A nanobody against an AMP-binding protein from Mediterranea massiliensis

The surface covered by this nanobody ran along one face of a helix in an AMP-binding protein from Mediterranea massiliensis, extending to nearby charged residues and the end of the target chain. The target sequence may represent a single domain. All structures and binding effects described here were predicted by computation, and none was measured.

Target: MKKKNDADMLAVIARASNCHAMRPALVLDDRTYTYQELFGLAGSICETLRNLKEDIIGITAENCIETYASILAVLFSGKTYVMLHPDYPAERNCRIARQSGIGLLLYRHCPKFCVNGNRIQL

Starting nanobody: QVQLVESGGGLVQAGGSLRLSCAASGRTDILRVMGWFRQAQGKEREFVATISLSGGSTYYTNSVKGRFTISRDDATNTVYLQMNSLKPEDTAIYYCAARVVYPINGYDDEKSYNYWGQGTQVTVSS

Backbone model:
Amino acid sequence: MKKKNDADMLAVIARASNCHAMRPALVLDDRTYTYQELFGLAGSICETLRNLKEDIIGITAENCIETYASILAVLFSGKTYVMLHPDYPAERNCRIARQSGIGLLLYRHCPKFCVNGNRIQL
Amino acid sequence: QVQLVESGGGLVQAGGSLRLSCAASGRTDILRVMGWFRQAQGKEREFVATISLSGGSTYYTNSVKGRFTISRDDATNTVYLQMNSLKPEDTAIYYCAARVVYPINGYDDEKSYNYWGQGTQVTVSS
Repeated sequence: MKKKNDADMLAVIARASNCHAMRPALVLDDRTYTYQELFGLAGSICETLRNLKEDIIGITAENCIETYASILAVLFSGKTYVMLHPDYPAERNCRIARQSGIGLLLYRHCPKFCVNGNRIQL
Repeated sequence: QVQLVESGGGLVQAGGSLRLSCAASGRTDILRVMGWFRQAQGKEREFVATISLSGGSTYYTNSVKGRFTISRDDATNTVYLQMNSLKPEDTAIYYCAARVVYPINGYDDEKSYNYWGQGTQVTVSS
């Protein structure tokens, strides 16, 4: 069951995406993404996550829309996310993944570390 | 957990037609987009056509638009590529591909396709 504070924050974010669909939501390096683009991707990932059994989802922290959309998607699906940072030594990320019980990793670019379980490249 | 099997490739004369099929099996409930890529000898693999499995929207690379038609049969989890007015430039290995997330960076983003078939050769003779 999702905590009340998380549900309130998700509702505020969802209302913003509806009111501002074509407005800028993210500026990353060389591209601006709208709320519709961000939440469209998050919704697509969320739909996929709801069909999967894994409850603890690893997300590789990359400076791309897929990372932000993955965070939103995990929250919308009612699952738990754990961030893994590409700049950490591979052994550190592997230890975090193992201790956190990650069953699925979401990433944009192939990571230098391994996790047990499934992987989805976005 | 998803297998894609292509069929229908072969040798055909210019101006002819071929129909490629791709049967998906396994965890097909997670698939969102299916499509075709091709790779000619000595070239990079390129996008050909894709179909969204939610609503049936289709997209084509410019060089095949008007000649190729992608379609699907939901009952059999099969996607087809009808190739008409074939040209020698269409000669390539054709790969079926599938992805579990709808695209944001474009449907031609090869890295975002999670499952691939083994490929089927299409050869168009002059």

Residues were numbered sequentially along each chain, without an antibody numbering scheme. The binder's CDR3 loop made most of the contacts, reaching the target helix between E37 and T48, as well as I65, E66, R108 and the terminal stretch from I120 to L122. CDR1 met the target at E47 and N51. Each mutant was made from, and compared with, the best design so far, called the parent.

The first mutant carried S112G in CDR3, where the serine had hydrogen bonded to target R108 and the backbone of L122. It was a better predicted binder and became the parent. Glycine only grazed the target, but binder V101 gained packing against L122, and I104 against Y33. Removing the side chain may have let the loop settle more closely.

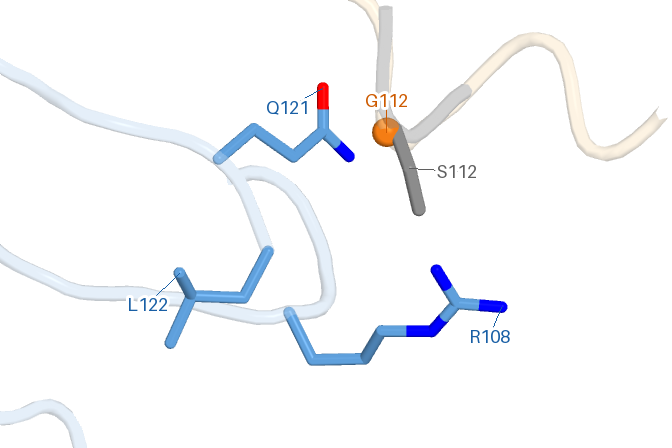
S112G beside target R108, Q121 and L122, with the old side chain gray, the new one orange and target residues blue. These views use one predicted model apiece and draw its polar contacts as dashes; the text follows the consensus of the predictions, so the two can differ.

D109Y replaced a CDR3 aspartate that formed a salt bridge with target R108. Predicted binding was much weaker, and the swap was dropped. The mutant could not be placed on the target with confidence. Tyrosine lacks the aspartate's charge, so loss of the ion pair was a likely cause.

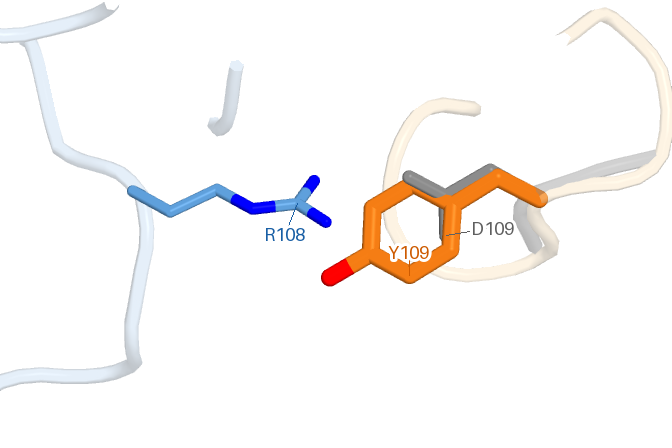
D109Y, overlaid on the parent's pose, with target R108.

R27Y+D29L+I104K altered both loops. In CDR1, R27 had hydrogen bonded to the backbone of target N51, a residue that D29 only brushed. In CDR3, I104 had rested against target Y33, E37, L41 and I65. The mutant was a far poorer predicted binder, with no reliable pose. A charge in that largely hydrophobic patch could have been costly, although the swaps were not tested separately.

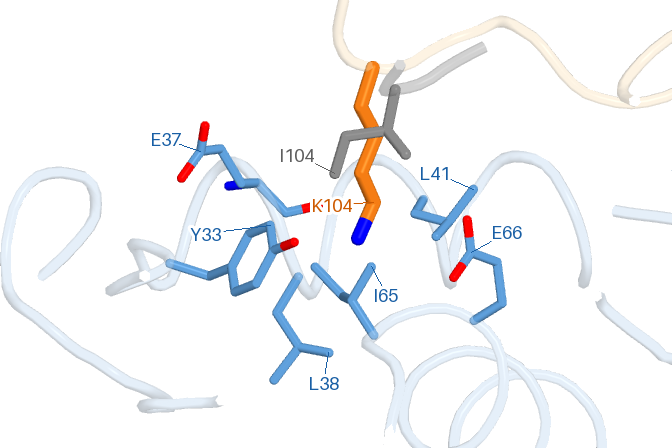
I104K, overlaid on the parent's pose, with target Y33, E37, L41 and I65.

Next came N105R+K111Y in CDR3. In the parent, N105 made only slight contact with target R31, E66 and R108, while K111 held its positive charge near R108. The pair was predicted to strengthen binding greatly and was carried forward. R105 formed a salt bridge with E66 and packed against R108 despite their like charges. Y111 lay against target R108, H109 and Q121, and binder V101 gained contact with S44. Either the ion pair or the added packing could have driven the gain.

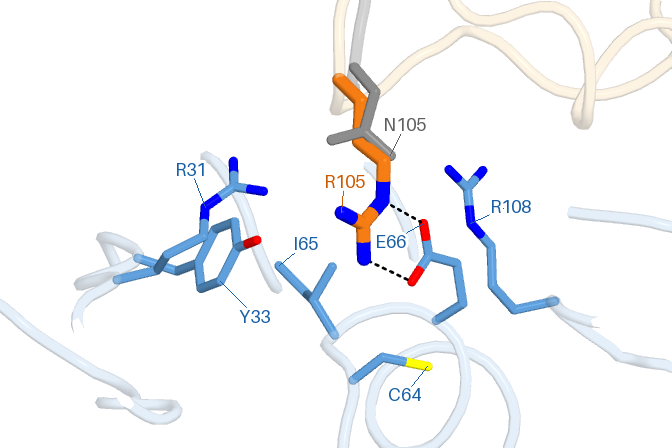
N105R with target R31, E66 and R108.

I30L+R32K+V100L made conservative swaps along the target helix. In CDR1, I30 had skimmed target N51 and L52, and R32 had skimmed E47, T48 and N51. In CDR3, V100 had packed against T48 and I120, its backbone hydrogen bonded to T48. Predicted binding was stronger, and this mutant became the parent. L30 now rested on N51 and L52, while K32 lay against E47 and hydrogen bonded to T48. L100 kept the backbone bond and the I120 contact. A closer CDR1 fit seemed a reasonable explanation, though no single swap could be credited.

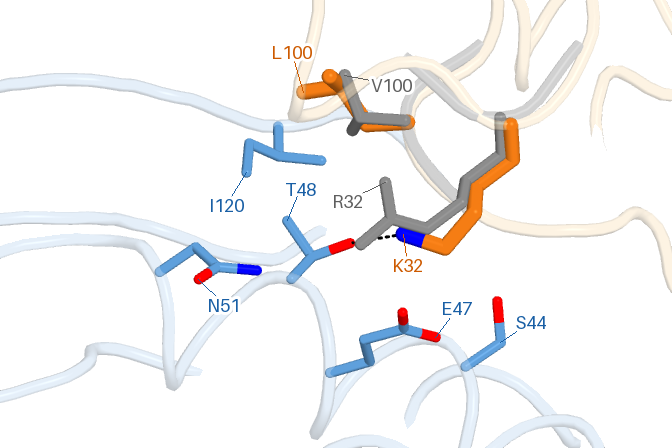
V100L and R32K with target E47, T48, N51 and I120.

In L100F+V101Y+Y111D, the swaps removed the leucine on target T48 and I120, the valine on S44, I45 and L122, and the tyrosine on R108, H109 and Q121. Binding was predicted to be much weaker, and no dependable pose emerged. Adjacent aromatic rings may have crowded the helix, or the aspartate may have been a poor substitute for the tyrosine.

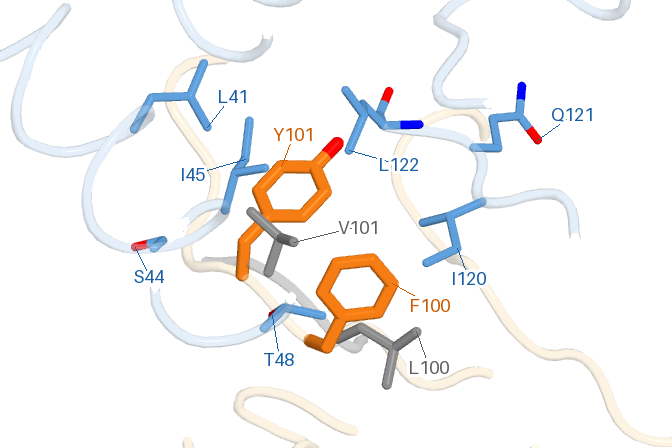
V101Y and L100F with target S44, I45, T48, I120 and L122.

R105Y exchanged the arginine that paired with target E66 and leaned on R108. The result was a much poorer predicted binder. Tyrosine still touched both residues and hydrogen bonded to E66, but binder Y111 lost contact with target H109. A neutral hydrogen bond apparently could not replace the salt bridge.

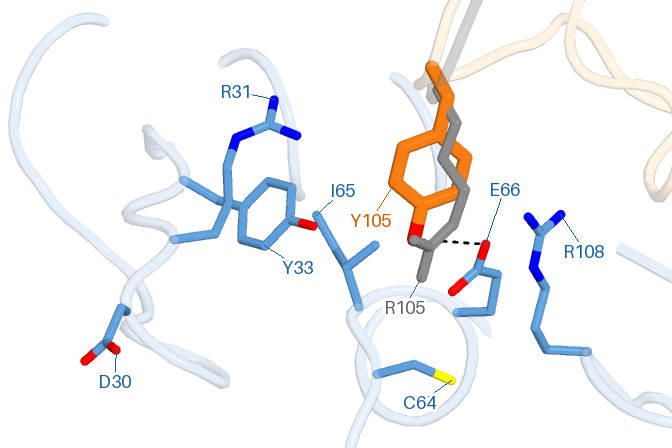
R105Y with target E66 and R108.

D109W+Y111T changed the binder aspartate paired with target R108 and the tyrosine covering R108, H109 and Q121. Together they were predicted to weaken binding sharply, leaving the pose uncertain. As with D109Y, an aromatic ring had displaced the acid, which again suggested a need for the charge, although the smaller threonine may also have contributed.

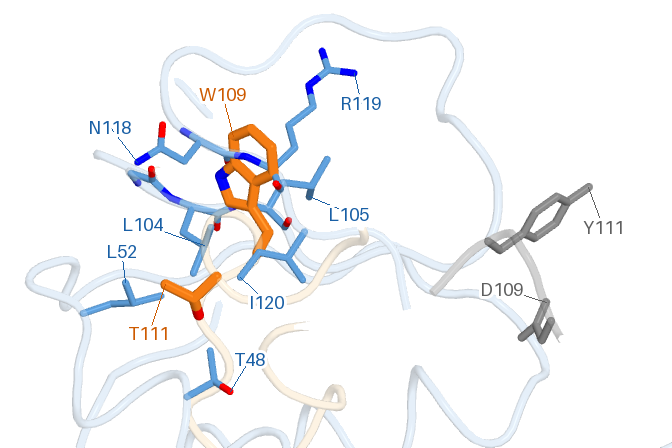
Y111T and D109W, overlaid on the parent's pose, with target T48, L52, N118 and I120.

I104W+Y111L enlarged the residue sitting on target Y33, E37, L41 and I65, and shrank the one on R108, H109 and Q121. Predicted binding was far weaker. W104 reached the same residues as isoleucine, L111 no longer touched H109, and binder K32 lost its hydrogen bond to T48. The bulky indole may have shifted the binder, but its effect could not be separated from the leucine's.

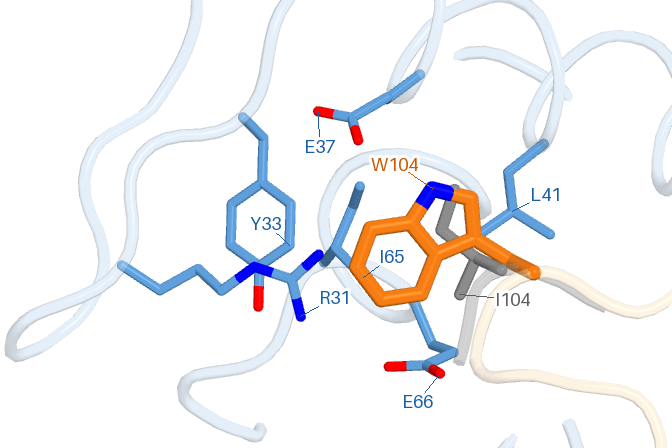
I104W with target Y33, E37, L41 and I65.

Y111K restored the original lysine in place of the tyrosine lying against target R108, H109 and Q121. Predicted binding was essentially unchanged, and the parent was kept. Lysine packed against the same residues despite bringing a like charge near R108. The ring was thus dispensable, implying that N105R had supplied most of the gain from N105R+K111Y.

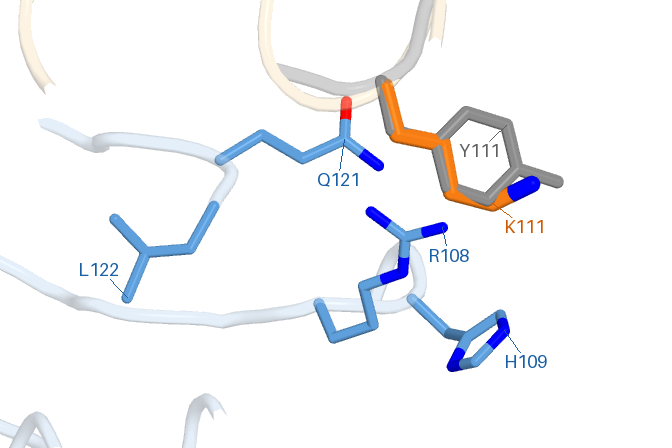
Y111K with target R108, H109 and Q121.

R105G+E110N+G112V involved the arginine bridging to target E66, a CDR3 glutamate with no consistent target contact, and the glycine grazing Q121 and L122. This mutant was a far poorer predicted binder and had no trustworthy pose. Losing the salt bridge might have sufficed, and a branched side chain at 112 could also have strained the loop.

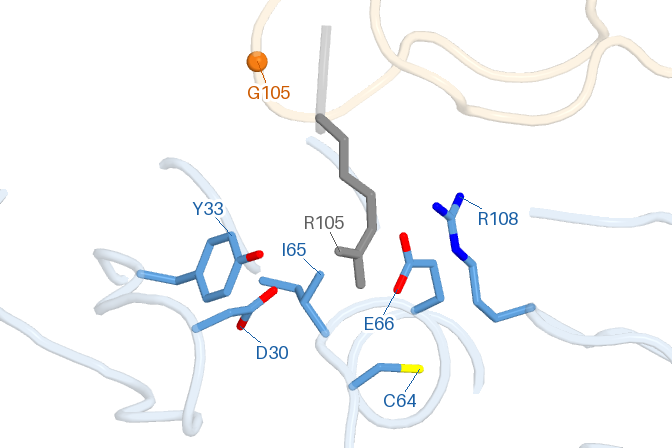
R105G, overlaid on the parent's pose, with target E66 and R108.

Y111E+G112L replaced the tyrosine on target R108, H109 and Q121 and the neighboring glycine, which scarcely met Q121 and L122. The combination was predicted to weaken binding greatly, and the complex could not be modelled confidently. An acid near R108 might have seemed favorable, but any benefit was outweighed, perhaps because leucine needed room that glycine had left free.

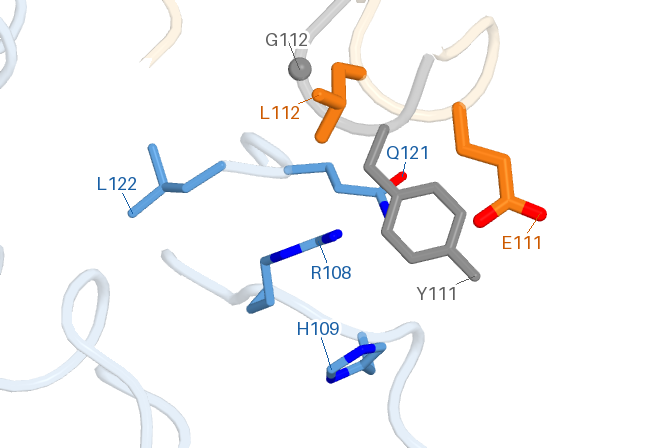
Y111E and G112L with target R108, H109, Q121 and L122.

Back in CDR1, L30H changed the leucine resting on target N51 and L52. Predicted binding was weaker. Histidine packed against N51 and hydrogen bonded to it but no longer reached L52, while binder L100 gained contact with T48. The new polar interaction seemed to be worth less than the leucine's hydrophobic fit.

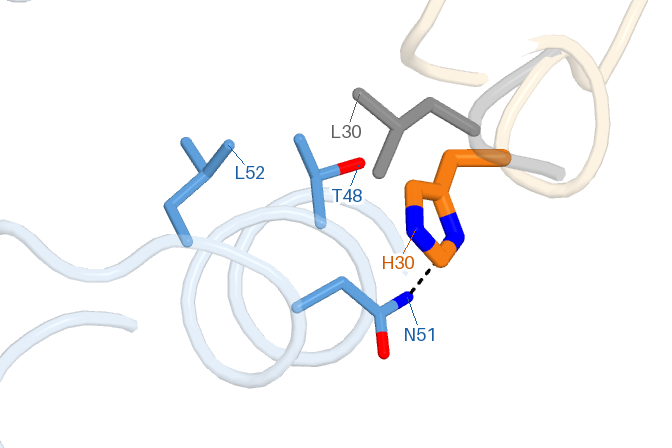
L30H with target T48, N51 and L52.

L30M+Y102F+N114Q changed that same leucine on target N51 and L52, along with two CDR3 residues. Y102 had packed against target S44 and bonded to it through the backbone, and N114 had hydrogen bonded to the backbone of Q121. Despite these modest swaps, the mutant was a much poorer predicted binder. M30 kept the leucine's contacts, F102 kept only the backbone bond, and Q114 kept its bond while adding contact with I120. Elsewhere, binder L100 gained packing on T48, but K32 lost its bond to T48 and V101 left L122. These small shifts did not clearly explain so large a loss.

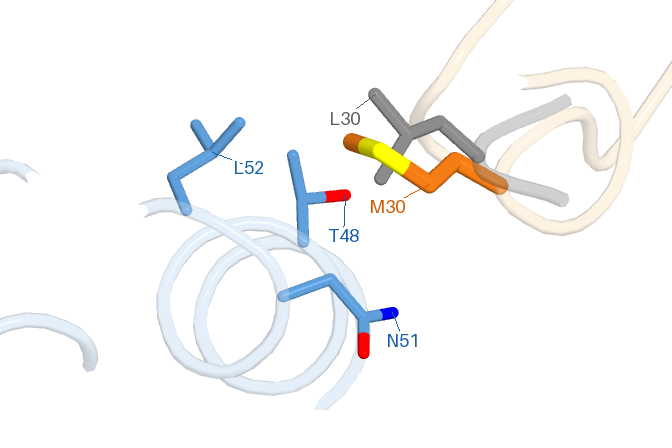
L30M with target T48, N51 and L52.

V101F put a ring where the binder's valine nestled against target S44, I45 and L122. This swap alone was predicted to weaken binding severely. Phenylalanine kept those contacts and added T48 and I120, yet binder L30 lost L52, and K32 lost both E47 and T48. The larger side chain probably wedged CDR1 away from the helix.

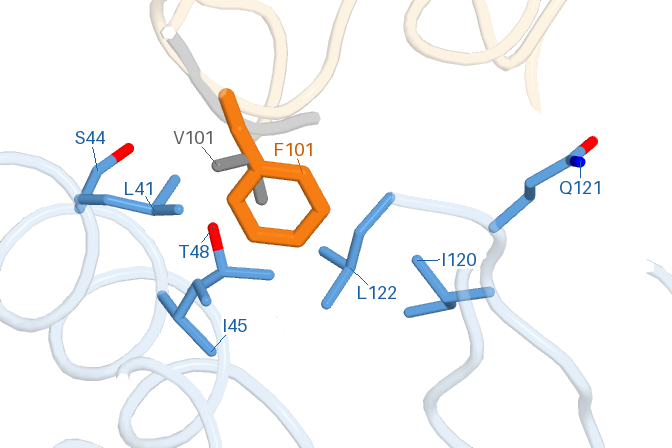
V101F with target S44, I45, T48, I120 and L122.

R105E reversed the charge of the residue paired with target E66 and lying against R108. Predicted binding was much weaker. The glutamate formed a salt bridge with target R31 instead, while binder V101 lost S44 and Y111 lost H109. Together with R105Y, this suggested that the position needed a positive partner for E66.

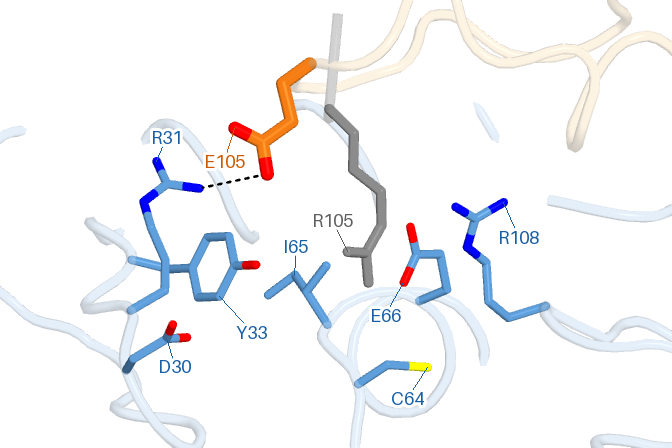
R105E with target R31, E66 and R108.

L100Y+I104F+G112P replaced the leucine on target T48 and I120, the isoleucine on Y33, E37, L41 and I65, and the glycine beside Q121 and L122. The mutant was a far poorer predicted binder, without a credible pose. The aromatic rings may have been too large, or proline too restrictive for the loop.

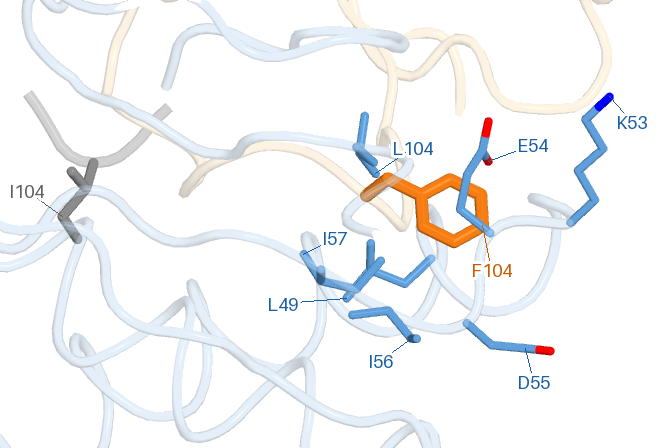
I104F, overlaid on the parent's pose, with target L49, I56 and I57.

The best design overall combined S112G, N105R+K111Y and I30L+R32K+V100L. It was a far better predicted binder than the starting nanobody, and its interface was modelled with confidence.

Final nanobody: QVQLVESGGGLVQAGGSLRLSCAASGRTDLLKVMGWFRQAQGKEREFVATISLSGGSTYYTNSVKGRFTISRDDATNTVYLQMNSLKPEDTAIYYCAARLVYPIRGYDDEYGYNYWGQGTQVTVSS

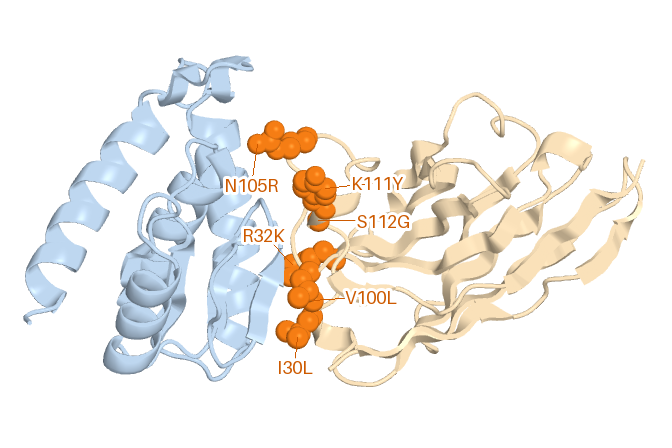
The final complex, with the target pale blue, the binder pale orange and side chains differing from the start as orange spheres.

Against this target, the predictions favored a binder with well-placed charges and modestly sized hydrophobic side chains. The clearest preferences were for arginine at 105 opposite target E66, aspartate at 109 opposite R108, and a compact valine at 101 against S44, I45 and L122. Leucine at 30 suited target N51 and L52, and glycine was preferred to serine at 112. Position 111 accepted tyrosine or lysine.

With less direct evidence, the predictions also supported keeping aliphatic residues at binder positions 100 and 104, K32 against target E47 and T48, and the backbone-mediated hydrogen bonds of R27, L100, Y102 and N114. They argued against removing either salt bridge or placing a ring at 101. Rings at 100 and 104 and larger residues at 112 also fared poorly, though only in combination with other swaps. Extra contact at one position was of little predicted value when it came at the expense of the fit elsewhere.